Reading a minibinder's interface with a LysR substrate-binding domain

The surface this binder covers is made of helices, the edge of a strand and the loop that follows it, with nonpolar side chains flanked by lysines and arginines. It belongs to a LysR substrate-binding domain-containing protein from Hyphomicrobiales. The 79-residue binder meets it with a loop, a strand and two helices. Nothing here was made or assayed: all structures and binding effects are computed.

Target sequence: MCGARVMPPPGRAKGYCDGIAARIGSIRIVVCGSPSYLEARGRPQHLADLADHDCVTIDDRVSPSIWRFVRGGRAKIAPIKSRLCVNTSEAAVLAAIAGAGLTRVMSYKMDAAKQAGTLAIVLDNFEPEPLPVHIVYSPRKPVPMKLRAFVNWMTPRLKTRLALD

Starting binder: MNEFGDIEFIFKNDRELFFDVMREFLKEAKKQPISPERRKELEELRDALKILIKMTENPEFRKEVEIFVEQIEKLINKN

Structure prediction before any mutation:
Amino acid sequence: MCGARVMPPPGRAKGYCDGIAARIGSIRIVVCGSPSYLEARGRPQHLADLADHDCVTIDDRVSPSIWRFVRGGRAKIAPIKSRLCVNTSEAAVLAAIAGAGLTRVMSYKMDAAKQAGTLAIVLDNFEPEPLPVHIVYSPRKPVPMKLRAFVNWMTPRLKTRLALD
Amino acid sequence: MNEFGDIEFIFKNDRELFFDVMREFLKEAKKQPISPERRKELEELRDALKILIKMTENPEFRKEVEIFVEQIEKLINKN
Repeated sequence: MCGARVMPPPGRAKGYCDGIAARIGSIRIVVCGSPSYLEARGRPQHLADLADHDCVTIDDRVSPSIWRFVRGGRAKIAPIKSRLCVNTSEAAVLAAIAGAGLTRVMSYKMDAAKQAGTLAIVLDNFEPEPLPVHIVYSPRKPVPMKLRAFVNWMTPRLKTRLALD
Repeated sequence: MNEFGDIEFIFKNDRELFFDVMREFLKEAKKQPISPERRKELEELRDALKILIKMTENPEFRKEVEIFVEQIEKLINKN
């Protein structure tokens, strides 16, 4: 069961990462909005500008309610105004496409909309460190041949999905 | 202890990427009649996912993978 490992744990013992890893790529956490929204409300250039924007937030019990950014190597929390709260990143992307506001999602969730021109990324200079993605599985026992074949089948597909970023 | 001992796969922070890839693959597989080569690919995929179901300790992940197995079996059983 190779998984997308978003970030290696710092300082973890070898046993924590004792599986075979395949580097897939990385995932950015991006802020985006529709071109029509940005034309009407302006493109934010600094984190403080978010106070003047409407945001679509996600409450899926996993996503942080606080939008964290990096400026000059330091963590920053931006002032956001939640206009709409949804329960999935897919719903947030659709709402942003419809012009409801800015949203913050993992990059692969919006890459098709970016390529179609229905969403544009903003504040990219303030993005936190991209999250590395790996496939990891334990080598404590020989990996079954069928599962190794599945990992080999899945790896290029995951890489292709992330390359659309 | 599962039948694979200490083998452990980690999907961390974003199992949705895996699910997105699987959903797209199955969407494409539904568009055309299944060739003998595609049938073999689907059978091997189904078998591997059944192994993954046995290995995982995460019940939510198991349920999602079971849905993919069901979809694959429906495709295999079509004329």

Each variant carries one replacement in the parent sequence, the best design so far, and is compared with that parent. Replaced residues are always the binder's, and their contact partners are the target's.

1. Glu41, in the binder's second helix, hydrogen-bonds to Trp153 and forms a salt bridge with Arg157. What does Glu41Tyr do? Prediction: it greatly destabilizes the modelled complex, and the binder can no longer be placed reliably. Tyrosine is bulkier and uncharged, so losing the pairing with arginine is a likely cause.

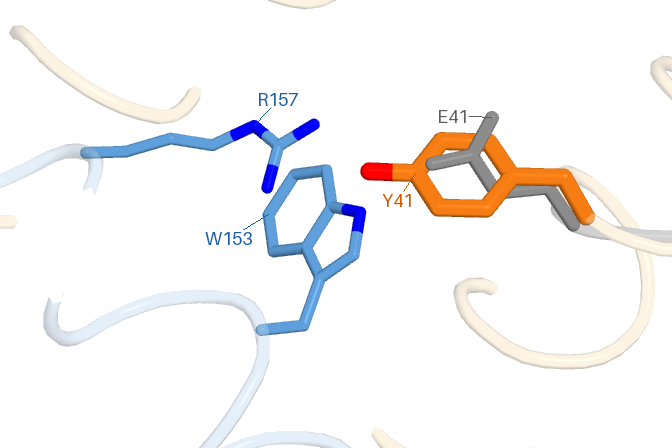
Glu41Tyr beside Trp153 and Arg157, with the old side chain gray, the new one orange and target residues blue. Here and below, any dashes link polar atoms that lie close in one sampled model; the discussion ignores those that don't recur across predictions.

2. Phe9, on the binder's strand, rests against Leu147. How does the smaller side chain of Phe9Val fare? Prediction: computed binding is essentially unchanged, and the parent stays. Valine only grazes His134, Ile135 and Phe150, but it is nonpolar and suits a strand, which may be enough here.

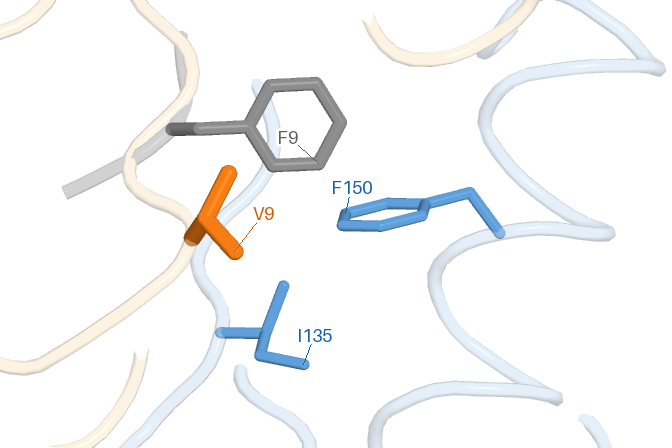
Phe9Val with target Ile135 and Phe150.

3. What if Phe9Gln puts a polar group at that same contact with Leu147? Prediction: the variant scores below the parent. Glutamine finds no lasting partner, and the binder moves on the target. An amide probably suits this nonpolar spot less well than phenylalanine or valine.

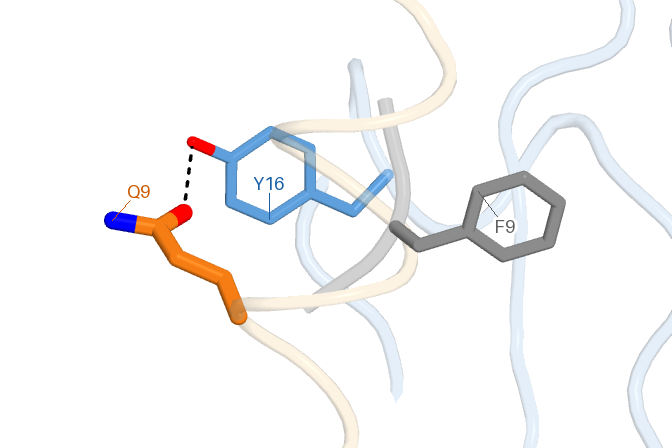
Phe9Gln with target Tyr16.

4. Asp20, in the first helix, pairs with Arg161 but also lies near the like-charged Glu90. What follows from Asp20Pro? Prediction: this is a far poorer predicted binder, with no dependable placement. Proline removes the salt bridge and lacks the backbone NH that a helix uses for hydrogen bonding. Either loss could outweigh any relief from repulsion.

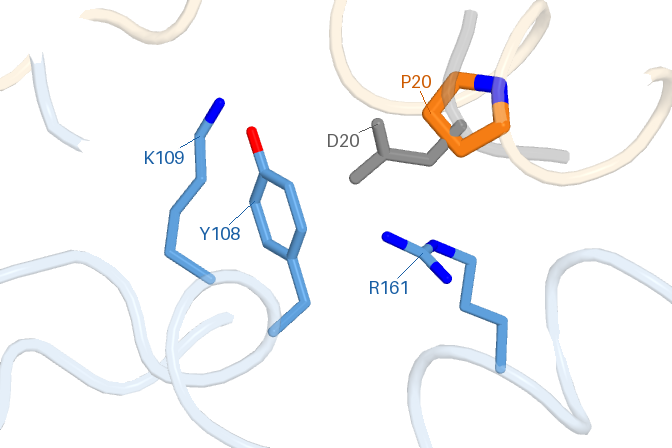
Asp20Pro with target Tyr108, Lys109 and Arg161.

5. Further along that helix, Phe25 lies against Trp153. What is the effect of Phe25Leu? Prediction: the replacement is expected to weaken binding sharply, and the model settles on no trustworthy arrangement. Leucine is nonpolar too, so hydrophobicity alone seems insufficient at this position.

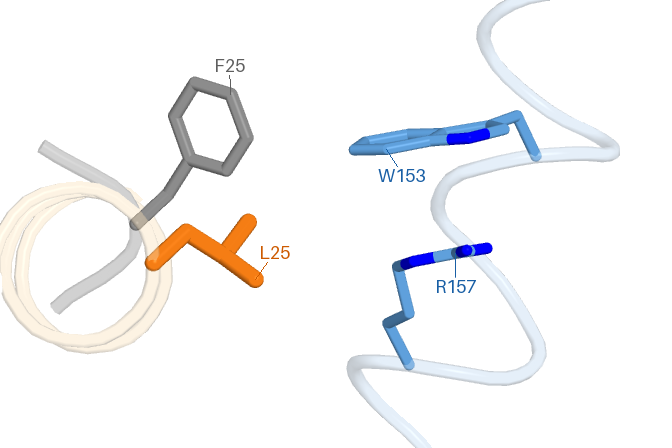
Phe25Leu with target Trp153 and Arg157.

6. How does the more flexible side chain of Phe25Met compare with the ring against Trp153? Prediction: it scores far below the parent. Methionine still reaches Trp153, and the binder repositions, bringing its Met22 to Phe150 and its Leu52 to Leu147. Merely touching the tryptophan is evidently not enough; a flat ring may fit it better than either nonpolar substitute.

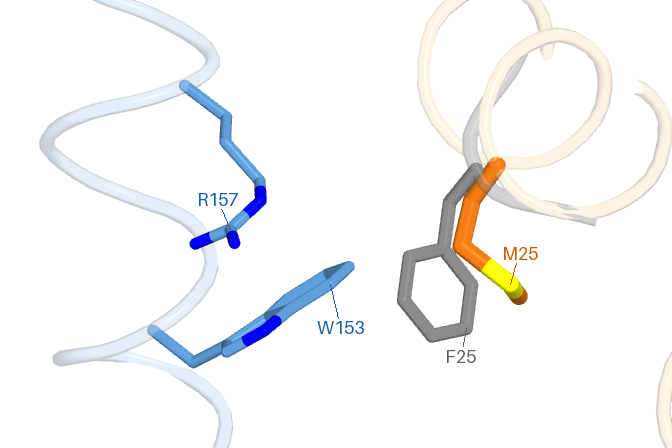
Phe25Met with target Trp153 and Arg157.

7. Asp6, in the binder's opening loop, leans on Arg140. What happens when Asp6Asn removes its charge? Prediction: there is no real change in predicted binding, so Asp6 stays. The binder settles differently, with asparagine brushing Val136, Tyr137 and Ser138. The charge appears dispensable in this parent.

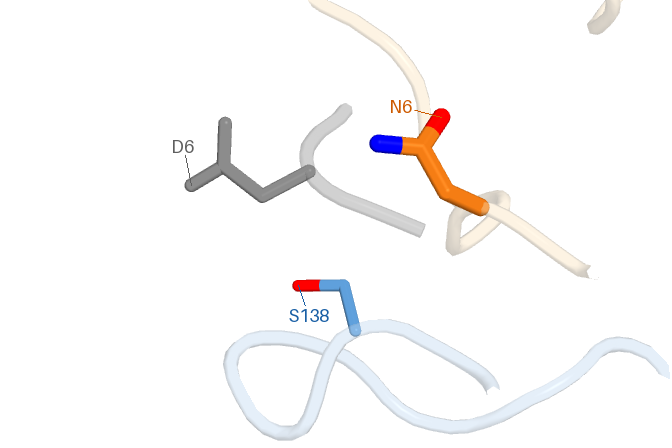
Asp6Asn with target Ser138.

8. Glu8, just before the binder's strand, makes a backbone hydrogen bond with Ser138. What does Glu8Pro bring? Prediction: it is predicted to strengthen binding, and the variant becomes the parent sequence. Proline keeps the backbone bond and adds contact with Val143 and Leu147. As the binder adjusts, its Asp6 gains a backbone hydrogen bond to Lys141, while its Met55 leaves Leu147. The ring probably stiffens the loop while covering nonpolar surface.

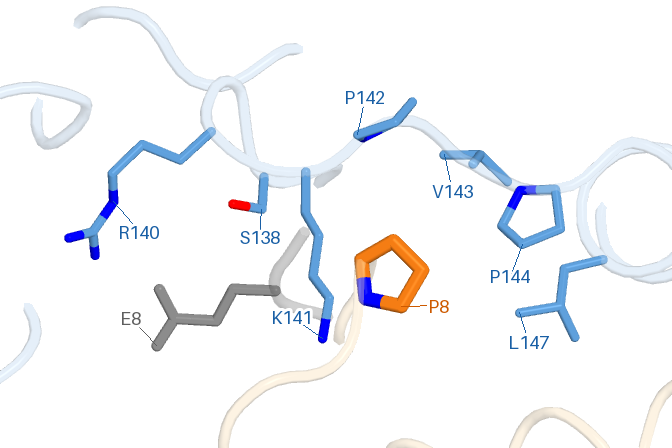
Glu8Pro with target Ser138, Val143, Leu147 and neighbouring residues.

9. Met22, in the first helix, touches Met154. Does the branching introduced by Met22Ile matter? Prediction: the variant scores level with the parent and is not kept. Isoleucine holds the same contact. Elsewhere, binder Glu24 pairs with Arg161 as binder Val21 loses touch with it. Either nonpolar side chain seems to serve.

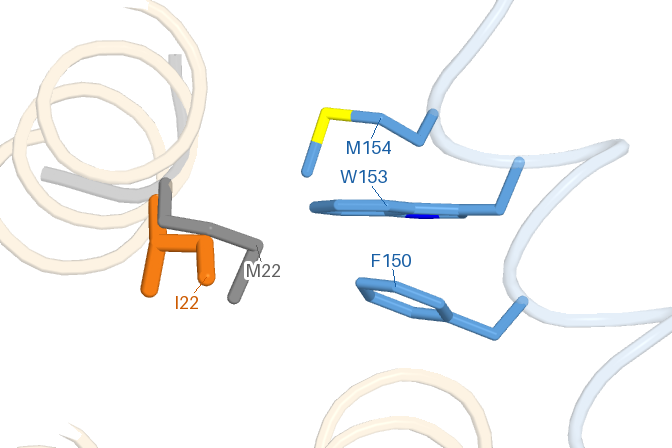
Met22Ile with target Phe150, Trp153 and Met154.

10. Back at the ring against Trp153, what does the polar replacement Phe25Gln do? Prediction: modelled binding is about the same, and Phe25 remains. Glutamine lies along Trp153 and Arg157 and hydrogen-bonds to the arginine. That bond may provide compensation that leucine and methionine cannot, although they were tried in an earlier parent.

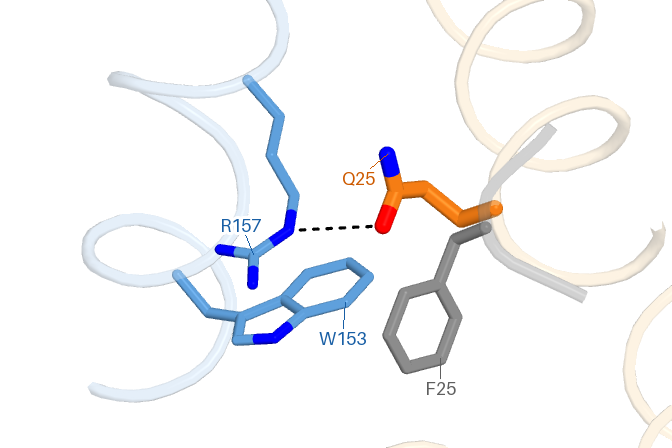
Phe25Gln with target Trp153 and Arg157.

11. Leu17, in the first helix, sits among Tyr108, Leu158, Arg161 and Leu162, with a backbone hydrogen bond to Tyr108. How does Leu17Tyr fare? Prediction: computed binding is greatly reduced. Tyrosine keeps those neighbours, reaches Ile27 and hydrogen-bonds to the backbone of Leu158 and Leu162, but the bond to Tyr108 disappears. The added contacts do not explain the drop; the ring may be too bulky here.

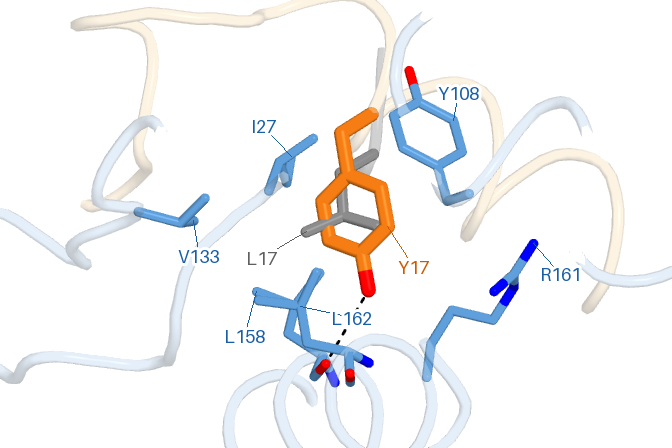
Leu17Tyr with target Ile27, Tyr108, Leu158, Arg161 and Leu162.

12. In the current parent, Phe9 nestles among Ile135, Tyr137, Leu147, Phe150 and Val151. What comes of adding a hydroxyl through Phe9Tyr? Prediction: the variant is a poorer predicted binder. Tyrosine gives up that cluster for contact and a backbone bond with Val136. The binder is displaced, and the backbone bonds from its Asp6 to Lys141 and its Pro8 to Ser138 are lost. As with glutamine, polarity seems unwelcome.

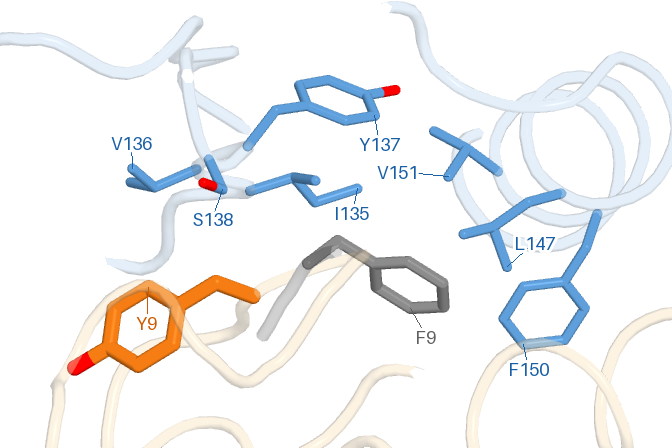
Phe9Tyr with target Ile135, Val136, Tyr137, Leu147, Phe150 and Val151.

13. Ile7, in the opening loop, only skims Ser138. What should we expect from Ile7Asp? Prediction: predicted binding is improved, and this becomes the parent sequence. Aspartate itself just brushes Ser138 and Lys141. Binder Phe4 gains contact with Val136, Ser138 and Pro139, while binder Pro8 loses Val143. An acid may suit this basic target loop, but no salt bridge appears at position 7, so the benefit could be indirect.

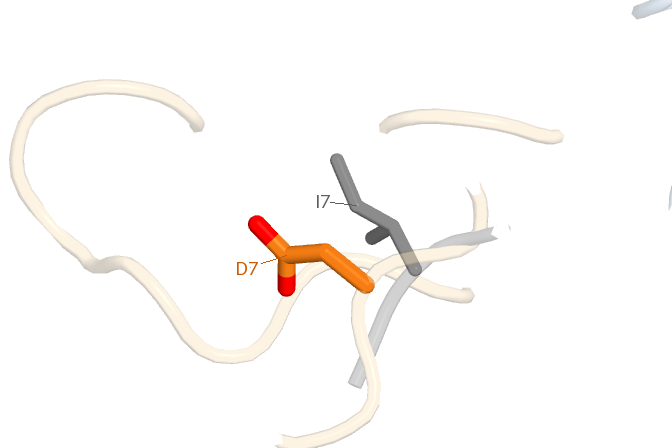
Ile7Asp, with no target residue near enough to be drawn.

14. Consider Leu17 again, amid Tyr108, Leu158, Arg161 and Leu162. What does Leu17Phe, a ring without a hydroxyl, do? Prediction: it scores below the parent. Phenylalanine retains the leucine's contacts, including the backbone bond, and adds Ile27, while binder Asp14 loses its close fit against Ile27 and Tyr108. With both aromatic replacements faring worse, crowding is a reasonable inference.

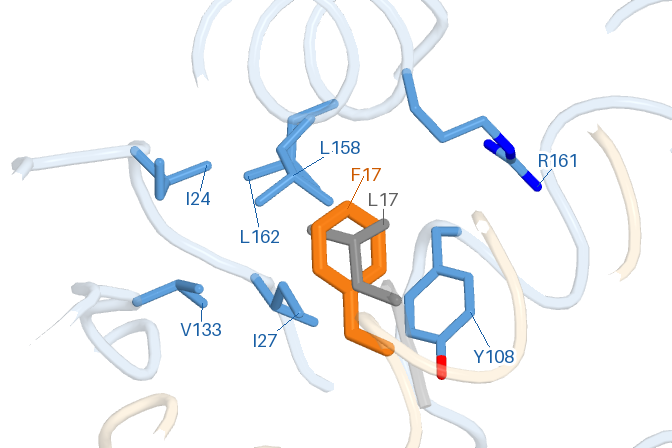
Leu17Phe with target Ile27, Tyr108, Leu158, Arg161 and Leu162.

15. Glu16, in the first helix, forms a salt bridge with Lys109 while lying close to the acidic Glu90. Which way does Glu16Gln tip the balance? Prediction: it is predicted to weaken binding. Glutamine makes only glancing contact with Val62, Tyr108 and Lys109. The attraction to lysine seems worth more than the repulsion costs, even though new salt bridges form elsewhere.

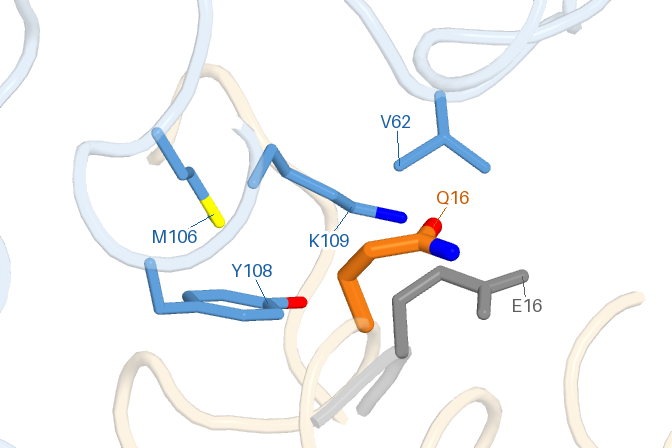
Glu16Gln with target Val62, Met106, Tyr108 and Lys109.

16. Leu49, in the second helix, meets Phe150. What about the larger side chain of Leu49Trp? Prediction: the replacement is expected to destabilize the complex. Tryptophan still meets Phe150 and finds no new partner. The contacts offer no clear cause, though the extra bulk may be awkward to accommodate.

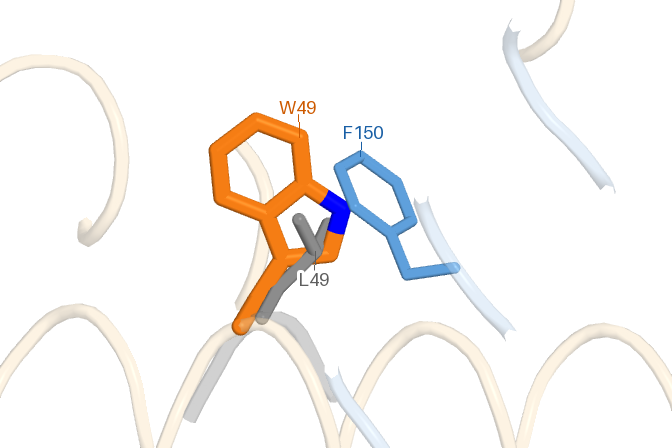
Leu49Trp with target Phe150.

17. Gly5, in the opening loop, makes a backbone hydrogen bond to Arg140. How does the loop respond to Gly5Pro? Prediction: modelled binding is reduced. Proline has no persistent target contact, and nearby binder residues let go: Phe4 of Val136, Asp6 of its backbone bond to Lys141, and Pro8 of Leu147. The loop probably needs a backbone shape here that proline cannot take.

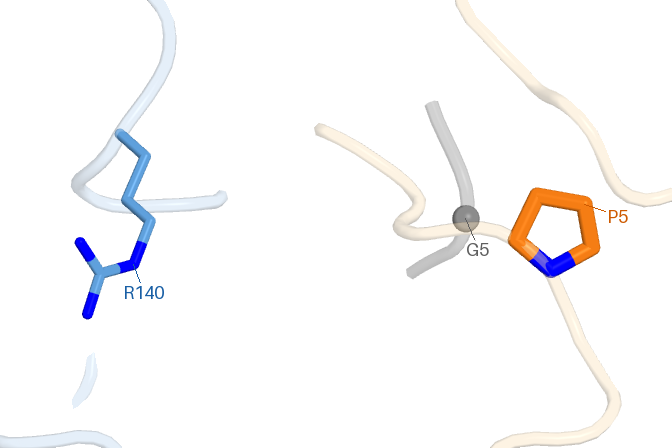
Gly5Pro with target Arg140.

18. With Asp7 in place, Phe9 still lies among Ile135, Tyr137, Leu147, Phe150 and Val151. What does Phe9Tyr do in this parent? Prediction: the variant scores far below it. Tyrosine only grazes Val136 and Tyr137, and binder Phe4 comes away from Val136, Ser138 and Pro139. Again the hydroxyl seems to keep the ring out of its nonpolar site, disturbing the adjoining loop.

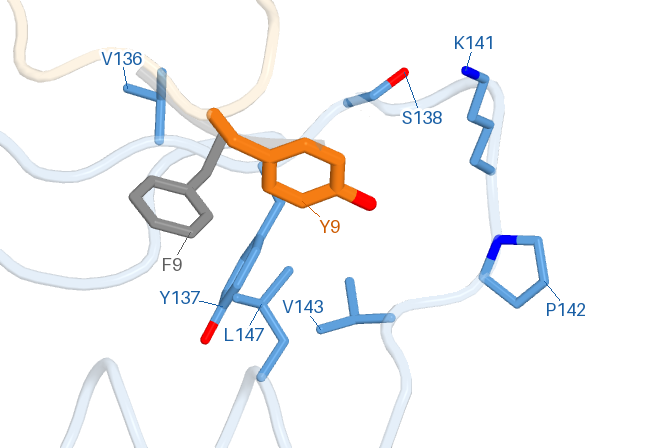
Phe9Tyr with target Val136, Tyr137, Ser138, Val143 and Leu147.

The best design overall carries Glu8Pro and Ile7Asp. It is a far better predicted binder than the start, and its interface is modelled with confidence.

Final binder: MNEFGDDPFIFKNDRELFFDVMREFLKEAKKQPISPERRKELEELRDALKILIKMTENPEFRKEVEIFVEQIEKLINKN

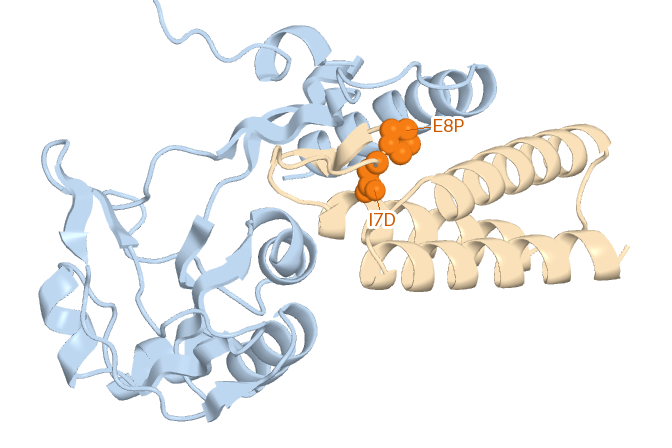
The final complex, with the target pale blue, the binder pale orange, and the side chains from Ile7Asp and Glu8Pro as orange spheres.

What, then, does this target want? The predictions favor a binder strand bonded backbone to backbone with target His134 and Val136, preceded by a loop that follows target Ser138 through Lys141. In that binder loop, they favor glycine over proline at position 5, aspartate at 7 and proline at 8.

On the nonpolar surface, they favor binder Phe9 in the cluster around target Leu147, with valine tolerated in the starting design. They also favor binder Leu17 between target Tyr108 and Leu158, binder Leu49 against target Phe150, and methionine or isoleucine at binder position 22. Facing target Trp153, binder position 25 does best with phenylalanine, or with a glutamine that also bonds to target Arg157. Among the charges, the predictions favor keeping binder Glu41 for target Arg157 and binder Glu16 for target Lys109.

They argue against polar groups at binder position 9, aromatic rings at 17, proline at 20, leucine or methionine at 25, tyrosine at 41 and tryptophan at 49. In these models, a bigger side chain with more contacts does not by itself make a better design.